# Fitting a minibinder to a Bacteroidota S24-family peptidase domain

This site posed a mixed chemical problem. A binder had to cover a surface of aliphatic and aromatic side chains while also satisfying the polar backbone along the edge of a strand. The target was a peptidase S24/S26A/S26B/S26C domain-containing protein from Bacteroidota, and the binder was a 68-residue miniprotein.

Target sequence: MLQLLSERENEMYEPLQQPGATSGFPSPAQDYTQKRLHISQLLITDPTNTHYFRARGEELNKFHIRDNNILIVDKSIRLYHGATVICHAEGTWMIREVLLHQQDVLLSDKQNNLINLRHTQTRYTLWGVITWTCHNLHK

Starting binder: MKLSDLGISEEQLEIALGHMITVLKLAGEDAVEGTMEIEDFTLIFELEEEGDSYTLTISLEPNEDSNQ

Folding the sequences together gives this model.
């Protein structure tokens, strides 16, 4: 379960339809350039696009996300191959890995569920990219 | 690979530090570790609050299985 953290009592923001909802994305044909762009994307953020979620439970262990971890999510980061995203479909928030292959965008739960966004009838909203996973250090 | 090979600017470092401080305050903790995966490596920020000061430790670790 994911809980949005805020200084105000705002529980949830309306999803933004950013690149990657159901549309194609840049090809990953330039791995060398993509690596450098990836680092720059993740480290320079606009505060208005940065949000914090608290993870609950152990169902996200495959993403190395444990109970009580805090996730830093950026809604402005352009999708890239291997990105971990928070997304929404059919009233449910979830975490998925984005797999980019040619013009296809796949969402994987790192188990047996793999959805191709180009061929699904279910509307997925890719809400933001998880940039940092944070946990209590020490006791 | 070394941490310096990533070319992290002072601006990028300040932004990441701000994130860690925010997380520290949201969690109500005095020490937090944030990780970010960068292909073959994991970037690690460890922030510890001691009195009126912060100690930030930054490291870069190879991922367990990088497919050679």
């Amino acid at each position: 379960m994911l809980q949005l953290l805020s200084e105000r009592e705002n529980e949830m923001y309306e999803p933004l339809q950013q690149p990657g909802a159901t549309s194609g994305f840049p090809s990953p044909a330039q791995d060398y350039t993509q690596k450098r762009l990836h680092i720059s994307q993740l480290l320079i953020t606009d505060p208005t696009n940065t949000h914090y979620f608290r993870a609950r439970g152990e169902e996200l262990n495959k993403f190395h996300i444990r109970d009580n971890n805090i996730l830093i999510v950026d809604k402005s980061i352009r999708l890239y191959h291997g990105a971990t995203v928070i997304c929404h479909a059919e009233g449910t928030w979830m975490i998925r890995e984005v797999l980019l292959h040619q013009q296809d965008v796949l969402l994987s739960d790192k188990q047996n569920n793999l959805i191709n966004l180009r061929h699904t009838q279910t509307r997925y909203t890719l809400w933001g990219v998880i940039t940092w996973t944070c946990h209590n250090l020490h006791k | 690979m070394k941490l310096s090979d990533l070319g992290i600017s002072e601006e990028q470092l300040e932004i990441a530090l701000g994130h860690m401080i925010t997380v520290l305050k949201l969690a109500g903790e005095d020490a937090v570790e944030g990780t970010m995966e960068i292909e073959d490596f994991t970037l690690i920020f460890e922030l510890e609050e001691e009195g009126d000061s912060y100690t930030l430790t930054i490291s870069l670790e190879p991922n367990e299985d990088s497919n050679q």

Every structure and binding outcome described here was predicted by computation, not measured.

In the starting model, the binder's first helix lay across target I44, Y52, I70 and I72, and its first strand paired with the backbone of target T133, H135 and L137. Each mutant was made from the best design so far and compared with it, and only improvements were carried forward. All mutations were in the binder.

## Mutant 1: V23N and E39T

V23, in the first helix, nestled among target Y52, I70, I72 and C134, while loop residue E39 touched target K35. The modelled interaction got much weaker, and no reliable complex emerged. Burying a polar amide in a greasy patch was a plausible cause, although neither mutation was tested alone.

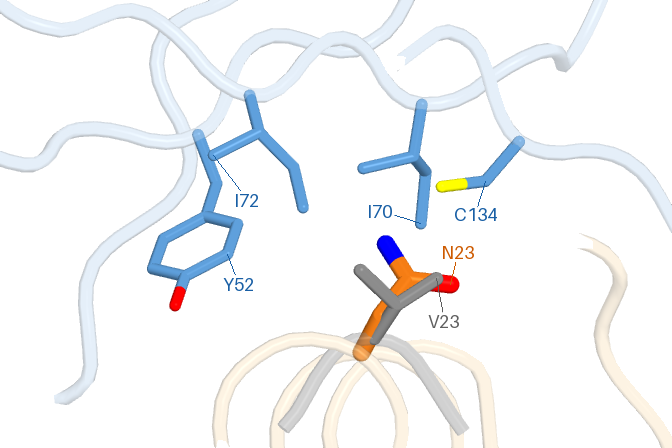
V23N laid onto the earlier pose, with the old side chain gray, the new one orange, and target Y52, I70, I72 and C134 blue. Here and below, any dashes link polar atoms that lie close in one sampled model; a bond that most other predictions lack is treated as absent in the text.

## Mutant 2: E37R

E37, on the first strand, only grazed target H38, L42 and H64. The mutation was predicted to be advantageous and was carried forward. Arginine settled against target H64, while binder L26 lost contact with target L5. The longer side chain and its flat guanidinium group probably reached the histidine ring more easily.

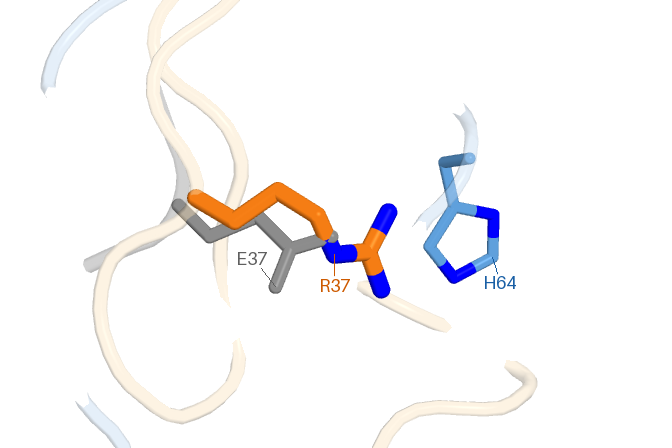
E37R beside target H64.

## Mutant 3: A16E and H19Q

In the helix, A16 lay just within reach of target W132. H19 hydrogen-bonded to target T45 and Y52 and rested on T50 and I72. This mutant was far inferior by the score.

E16 formed hydrogen bonds to target W132 and the I44 backbone, and Q19 to target T50, but the binder shifted and the histidine's bonds disappeared. The new bonds may not have repaid that loss, or the cost of placing a charge against target L43 and W132.

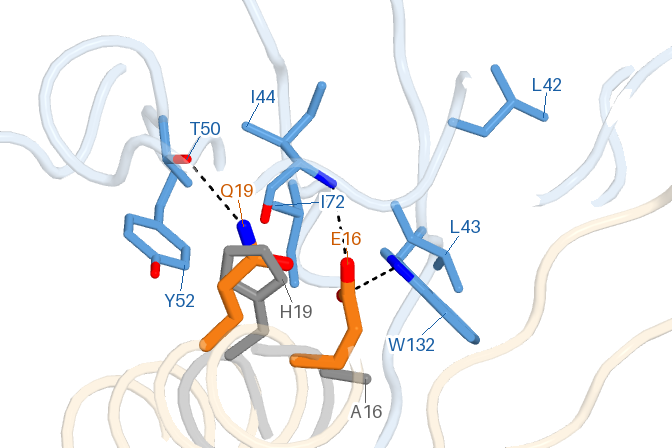
A16E and H19Q among target L43, I44, T50, Y52, I72 and W132.

## Mutant 4: M36K

M36 reached from the first strand into a pocket formed by target L42, L43, T131 and W132. Lysine was predicted to be severely damaging, leaving the binder without a dependable placement. It resembles methionine in length and flexibility, but its charged tip was probably too costly to remove from water.

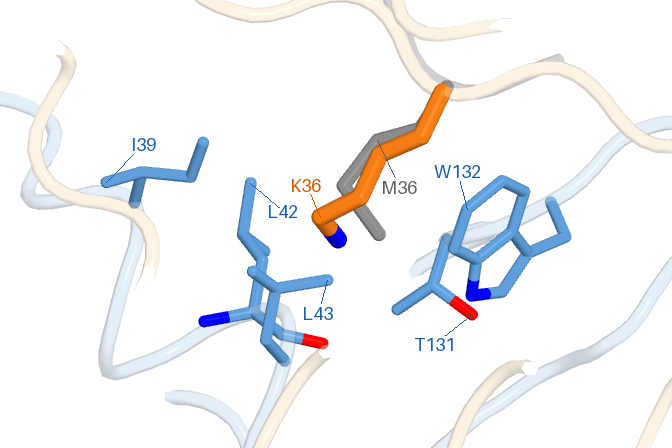
M36K superimposed on the earlier pose, near target L42, L43, T131 and W132.

## Mutant 5: L26Y and L56I

Helix residue L26 leaned on target Y52, whereas L56, in the third strand, had no persistent target contact. The modelled interaction stayed about the same, and neither mutation was kept. Y26 retained the Y52 contact, touched target L5 and hydrogen-bonded to its backbone, while I56 stayed out of the interface. The added contacts brought no evident net gain.

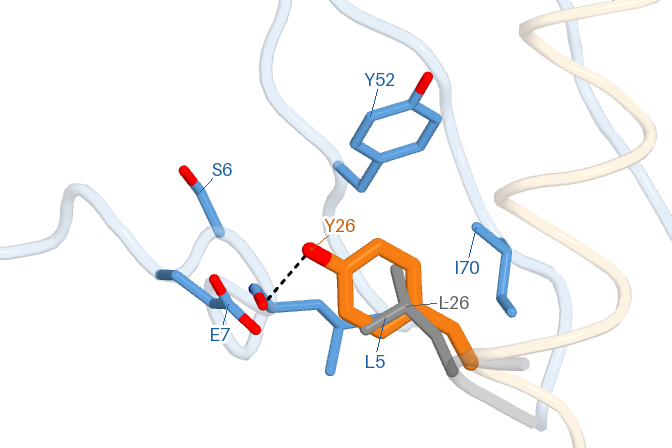
L26Y with target L5, S6, E7, Y52 and I70.

## Mutant 6: G34A and T35F

On the first strand, G34 skimmed target W132, T133 and C134, and T35 hydrogen-bonded to the T133 backbone. The pair was predicted to be tolerated but was not retained.

A34 met target W132, and F35 kept the backbone pairing while contacting target H135. Binder E33 lost its side-chain contacts with H135, and binder M20 left target C134, so gains and losses may have cancelled.

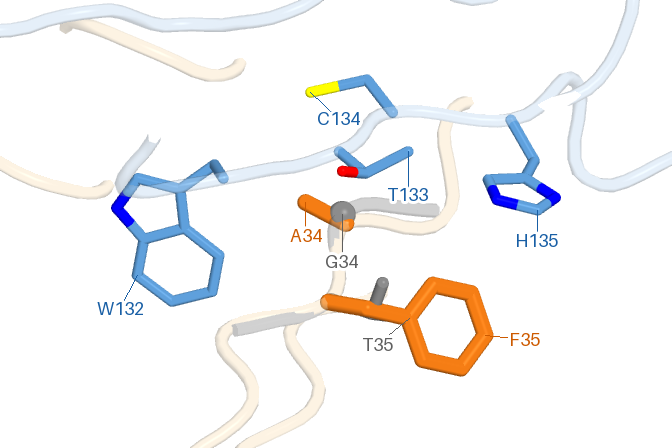
G34A and T35F along target W132, T133, C134 and H135.

## Mutant 7: E33Y and E39D

Strand residue E33 paired with the backbone of target H135, made a further hydrogen bond to that residue and touched target L137. E39 had no stable partner in this design. The mutations made the modelled interaction far weaker.

Y33 preserved the pairing and packing but lacked the extra bond, and D39 merely brushed target R36 and L37. Mutant 6 had lost the same bond without penalty, so the contacts did not readily explain the drop.

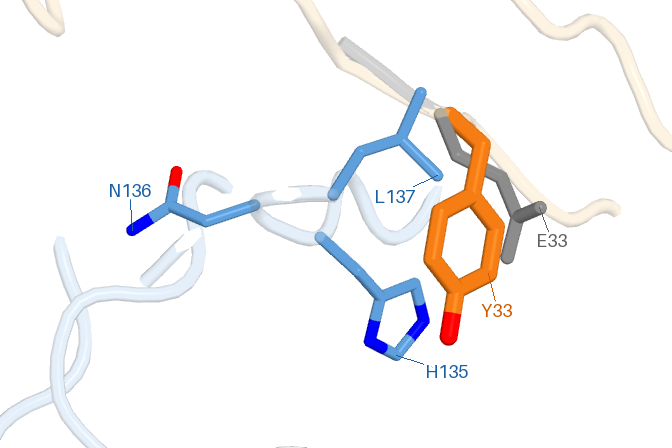
E33Y next to target H135, N136 and L137.

## Mutant 8: A16Y and L26F

Both mutations put rings on the helix, where A16 had grazed target W132 and L26 had rested on target Y52. By the score, the result was greatly inferior, and no trustworthy binding mode was found. Since position 26 had accepted tyrosine, crowding at position 16 seemed the likelier, though unproven, cause.

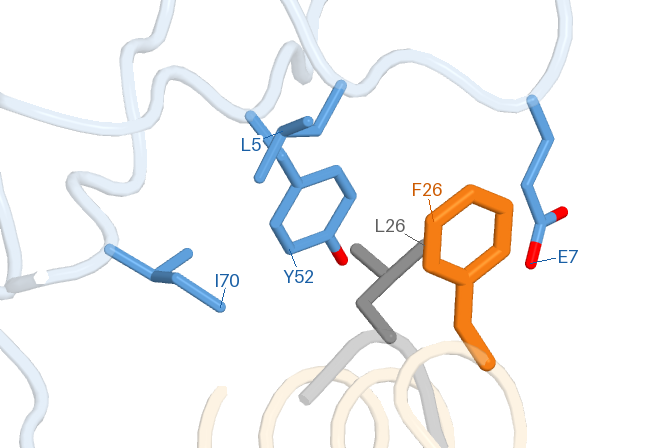
L26F placed on the earlier pose beside target L5, E7, Y52 and I70.

## Mutant 9: A31K

A31, early in the first strand, lay against target L137 and paired with its backbone. With lysine, the modelled interaction got weaker. Both contacts survived, leaving the decline without a clear structural explanation.

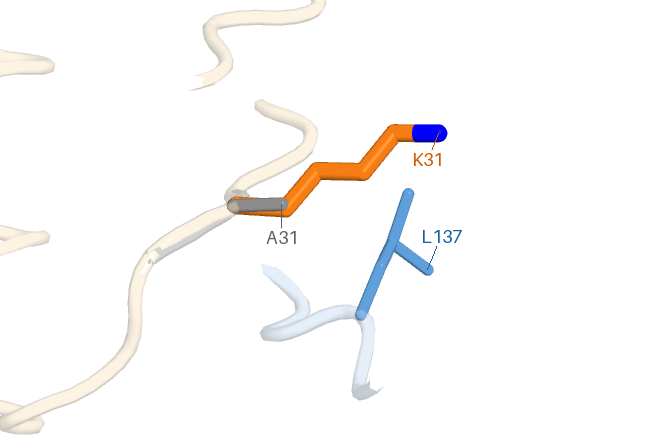
A31K beside target L137, with the old binder laid onto the new pose.

## Mutant 10: M36V

This mutation shortened the side chain lodged among target L42, L43, T131 and W132. It was predicted to be highly damaging. Valine still reached L42 and W132 but missed L43 and T131, and neighboring contacts rearranged. Being nonpolar was apparently insufficient without methionine's reach.

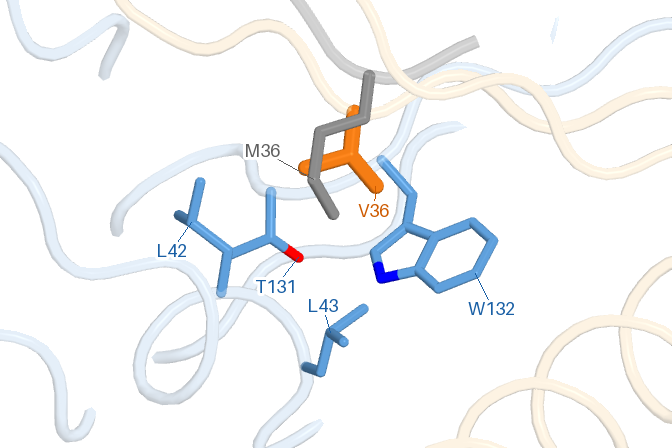
M36V among target L42, L43, T131 and W132.

## Mutant 11: A31D

An acid replaced the alanine that touched and paired with target L137. The mutant was comparable by the score and was set aside. D31 hydrogen-bonded to target N136 and the L137 backbone, but the original backbone-to-backbone bond was gone, suggesting a roughly even trade.

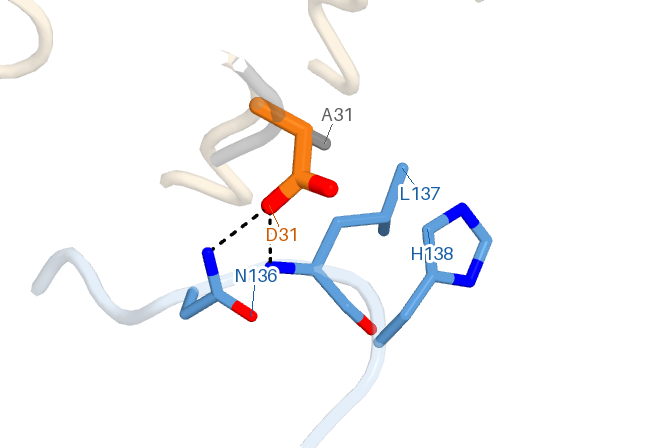
A31D near target N136, L137 and H138.

## Mutant 12: M36Y

Tyrosine replaced the methionine contacting target L42, L43, T131 and W132. The modelled interaction weakened sharply. Y36 touched only T131 and W132, the binder moved, and its I38 separated from target I39. A broad, rigid ring probably could not fit where the flexible chain had.

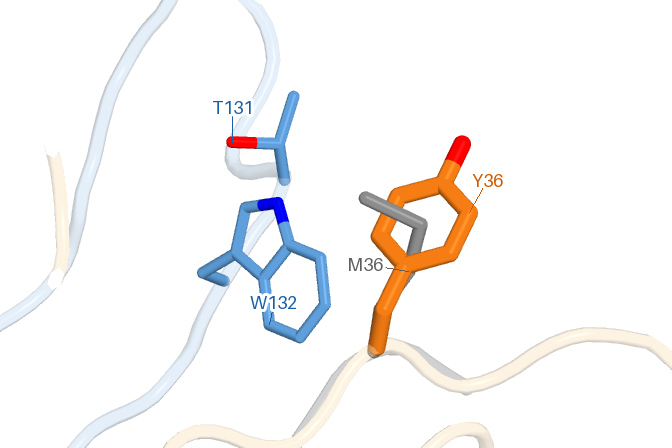
M36Y at target T131 and W132, with the old binder superimposed on the new pose.

## Mutant 13: R37P and E48H

R37 lay against target H64, while second-strand residue E48 had no lasting target contact. The combination proved inferior by the score. P37 lost H64 and only brushed target L42, and H48 scarcely reached target L137. Losing the arginine contact was a reasonable explanation, although proline could also have strained the strand and E48H may have contributed.

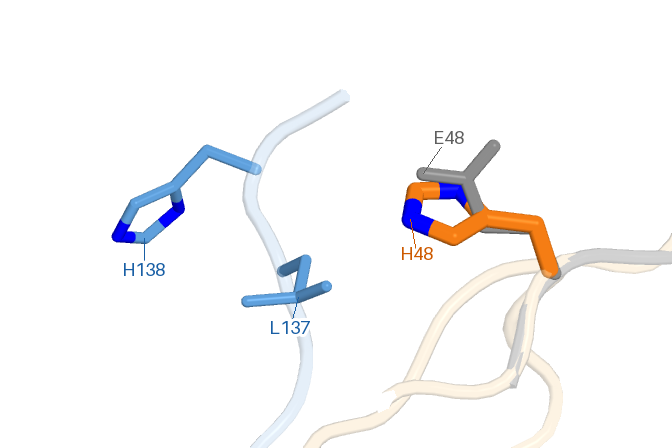
E48H near target L137 and H138.

## Mutant 14: A27L and T35M

Helix residue A27 made only glancing contact with target R54 and I70, and T35 was bonded to the backbone of target T133. The modelled interaction got stronger, and both mutations joined E37R in the best design so far.

L27 pressed against target I70 and H135, while M35 kept the strand pairing and also reached H135. The backbone of binder L26 gained a hydrogen bond to target R54. The larger nonpolar side chains probably buried more surface, but their separate contributions were unknown.

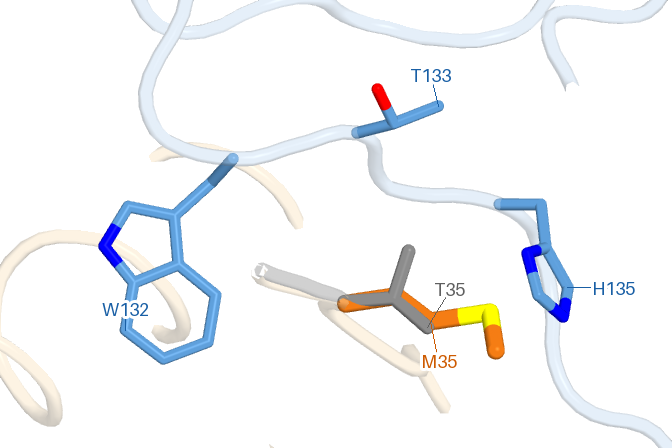
T35M alongside target W132, T133 and H135.

## Mutant 15: E29Q and M36Q

Loop residue E29 hydrogen-bonded to target N136, and M36 occupied its pocket between target L42, L43, T131 and W132. Together the mutations were predicted to be very damaging, and no credible complex was obtained. A polar amide at position 36 was the likelier cause, given the earlier mutants there, but E29Q could not be excluded.

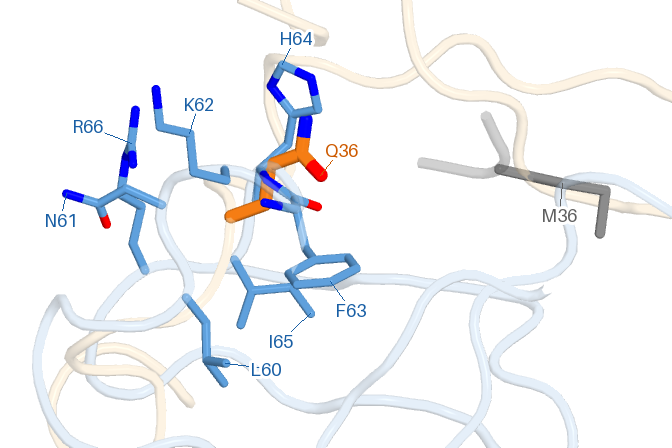
M36Q laid onto the earlier pose, with target residues L60 through R66 drawn.

## Mutant 16: G34A

G34, which lightly touched target W132, T133 and C134, was now mutated alone. The mutant was markedly inferior by the score. The added methyl met W132 and C134, the binder shifted, and its M20 lost both of those residues. The bond from binder L26 to target R54 also vanished.

The methyl may have acted as a wedge. Mutant 6 had accommodated it, however, so any such effect depended on the surrounding residues.

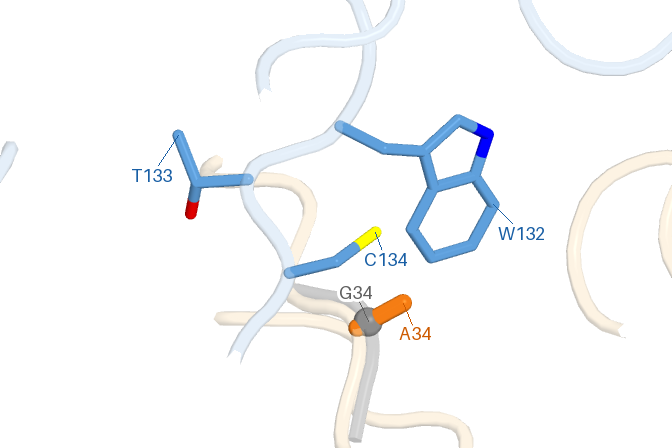
G34A against target W132, T133 and C134, with the old binder placed on the new pose.

## Mutant 17: M36K

With L27 and M35 now present, lysine again replaced the methionine touching target L42, L43, T131 and W132. The modelled interaction became much weaker, with no reliable arrangement of the partners. Extra packing elsewhere apparently could not offset a charge in this pocket.

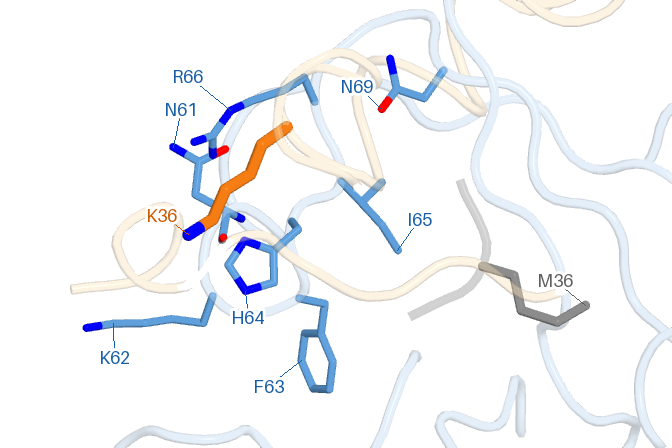
M36K overlaid on the earlier pose, with target N61 through R66 and N69 drawn.

## Mutant 18: L26Y and G34A

L26 touched target Y52 and bonded through its backbone to target R54, while G34 skimmed target W132, T133 and C134. The pair was predicted to be tolerated, with no gain, and was not kept.

Y26 held both of leucine's contacts and added target L5 and I70. A34 again met W132 and C134, and binder M20 again lost them, so that loss alone could not explain mutant 16. Because the two mutants differed only at position 26, tyrosine appeared to compensate for G34A, perhaps by steadying the helix.

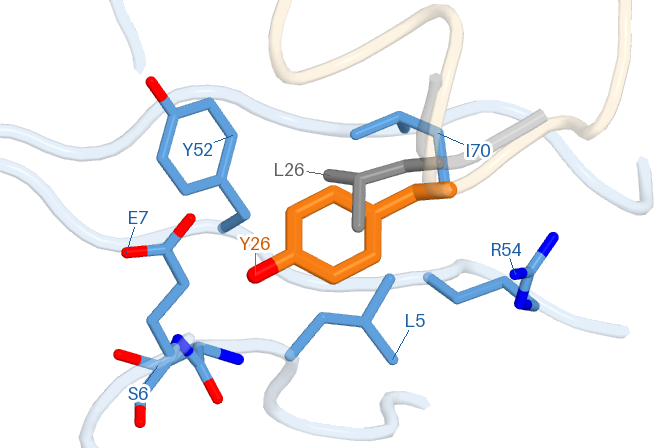
L26Y among target L5, Y52, R54 and I70.

## The design with A27L, T35M and E37R

Mutant 14 was the best overall. It was superior to the start by the score, and its interface was confidently predicted.

Final binder: MKLSDLGISEEQLEIALGHMITVLKLLGEDAVEGMMRIEDFTLIFELEEEGDSYTLTISLEPNEDSNQ

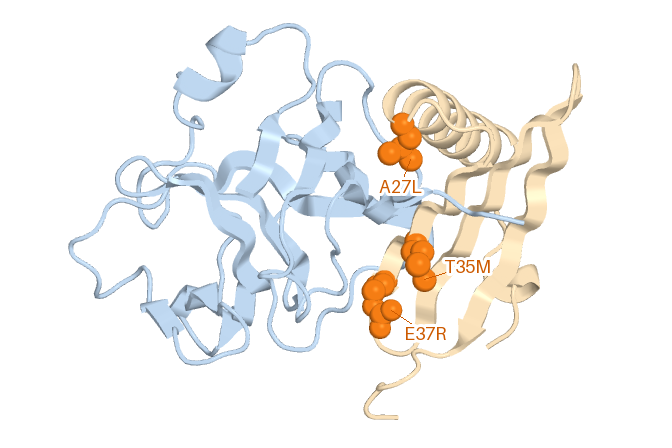
The final complex, with the target pale blue, the binder pale orange and the side chains of A27L, T35M and E37R as orange spheres.

## What this target wants from a binder

The predictions favored a paired strand flanked by well-fitted nonpolar side chains. Binder positions 31, 33 and 35 supplied backbone bonds to target L137, H135 and T133. The clearest preference was for a long, flexible, uncharged side chain at position 36, where every mutant lacking methionine fared far worse.

On the helix, the favored design kept H19 bonded to target T45 and Y52, M20 against target W132 and C134, and nonpolar V23 among target Y52, I70 and I72. Position 26 accepted leucine or tyrosine. The predicted gains came from arginine at 37 beside target H64, and from leucine at 27 together with methionine at 35 around target H135.

The models argued against lysine at 31, and glycine was the safer choice at 34. Less certainly, because the mutations came in pairs, they disfavored bulk or charge at 16, glutamine at 19, a polar residue at 23, tyrosine at 33 and proline at 37.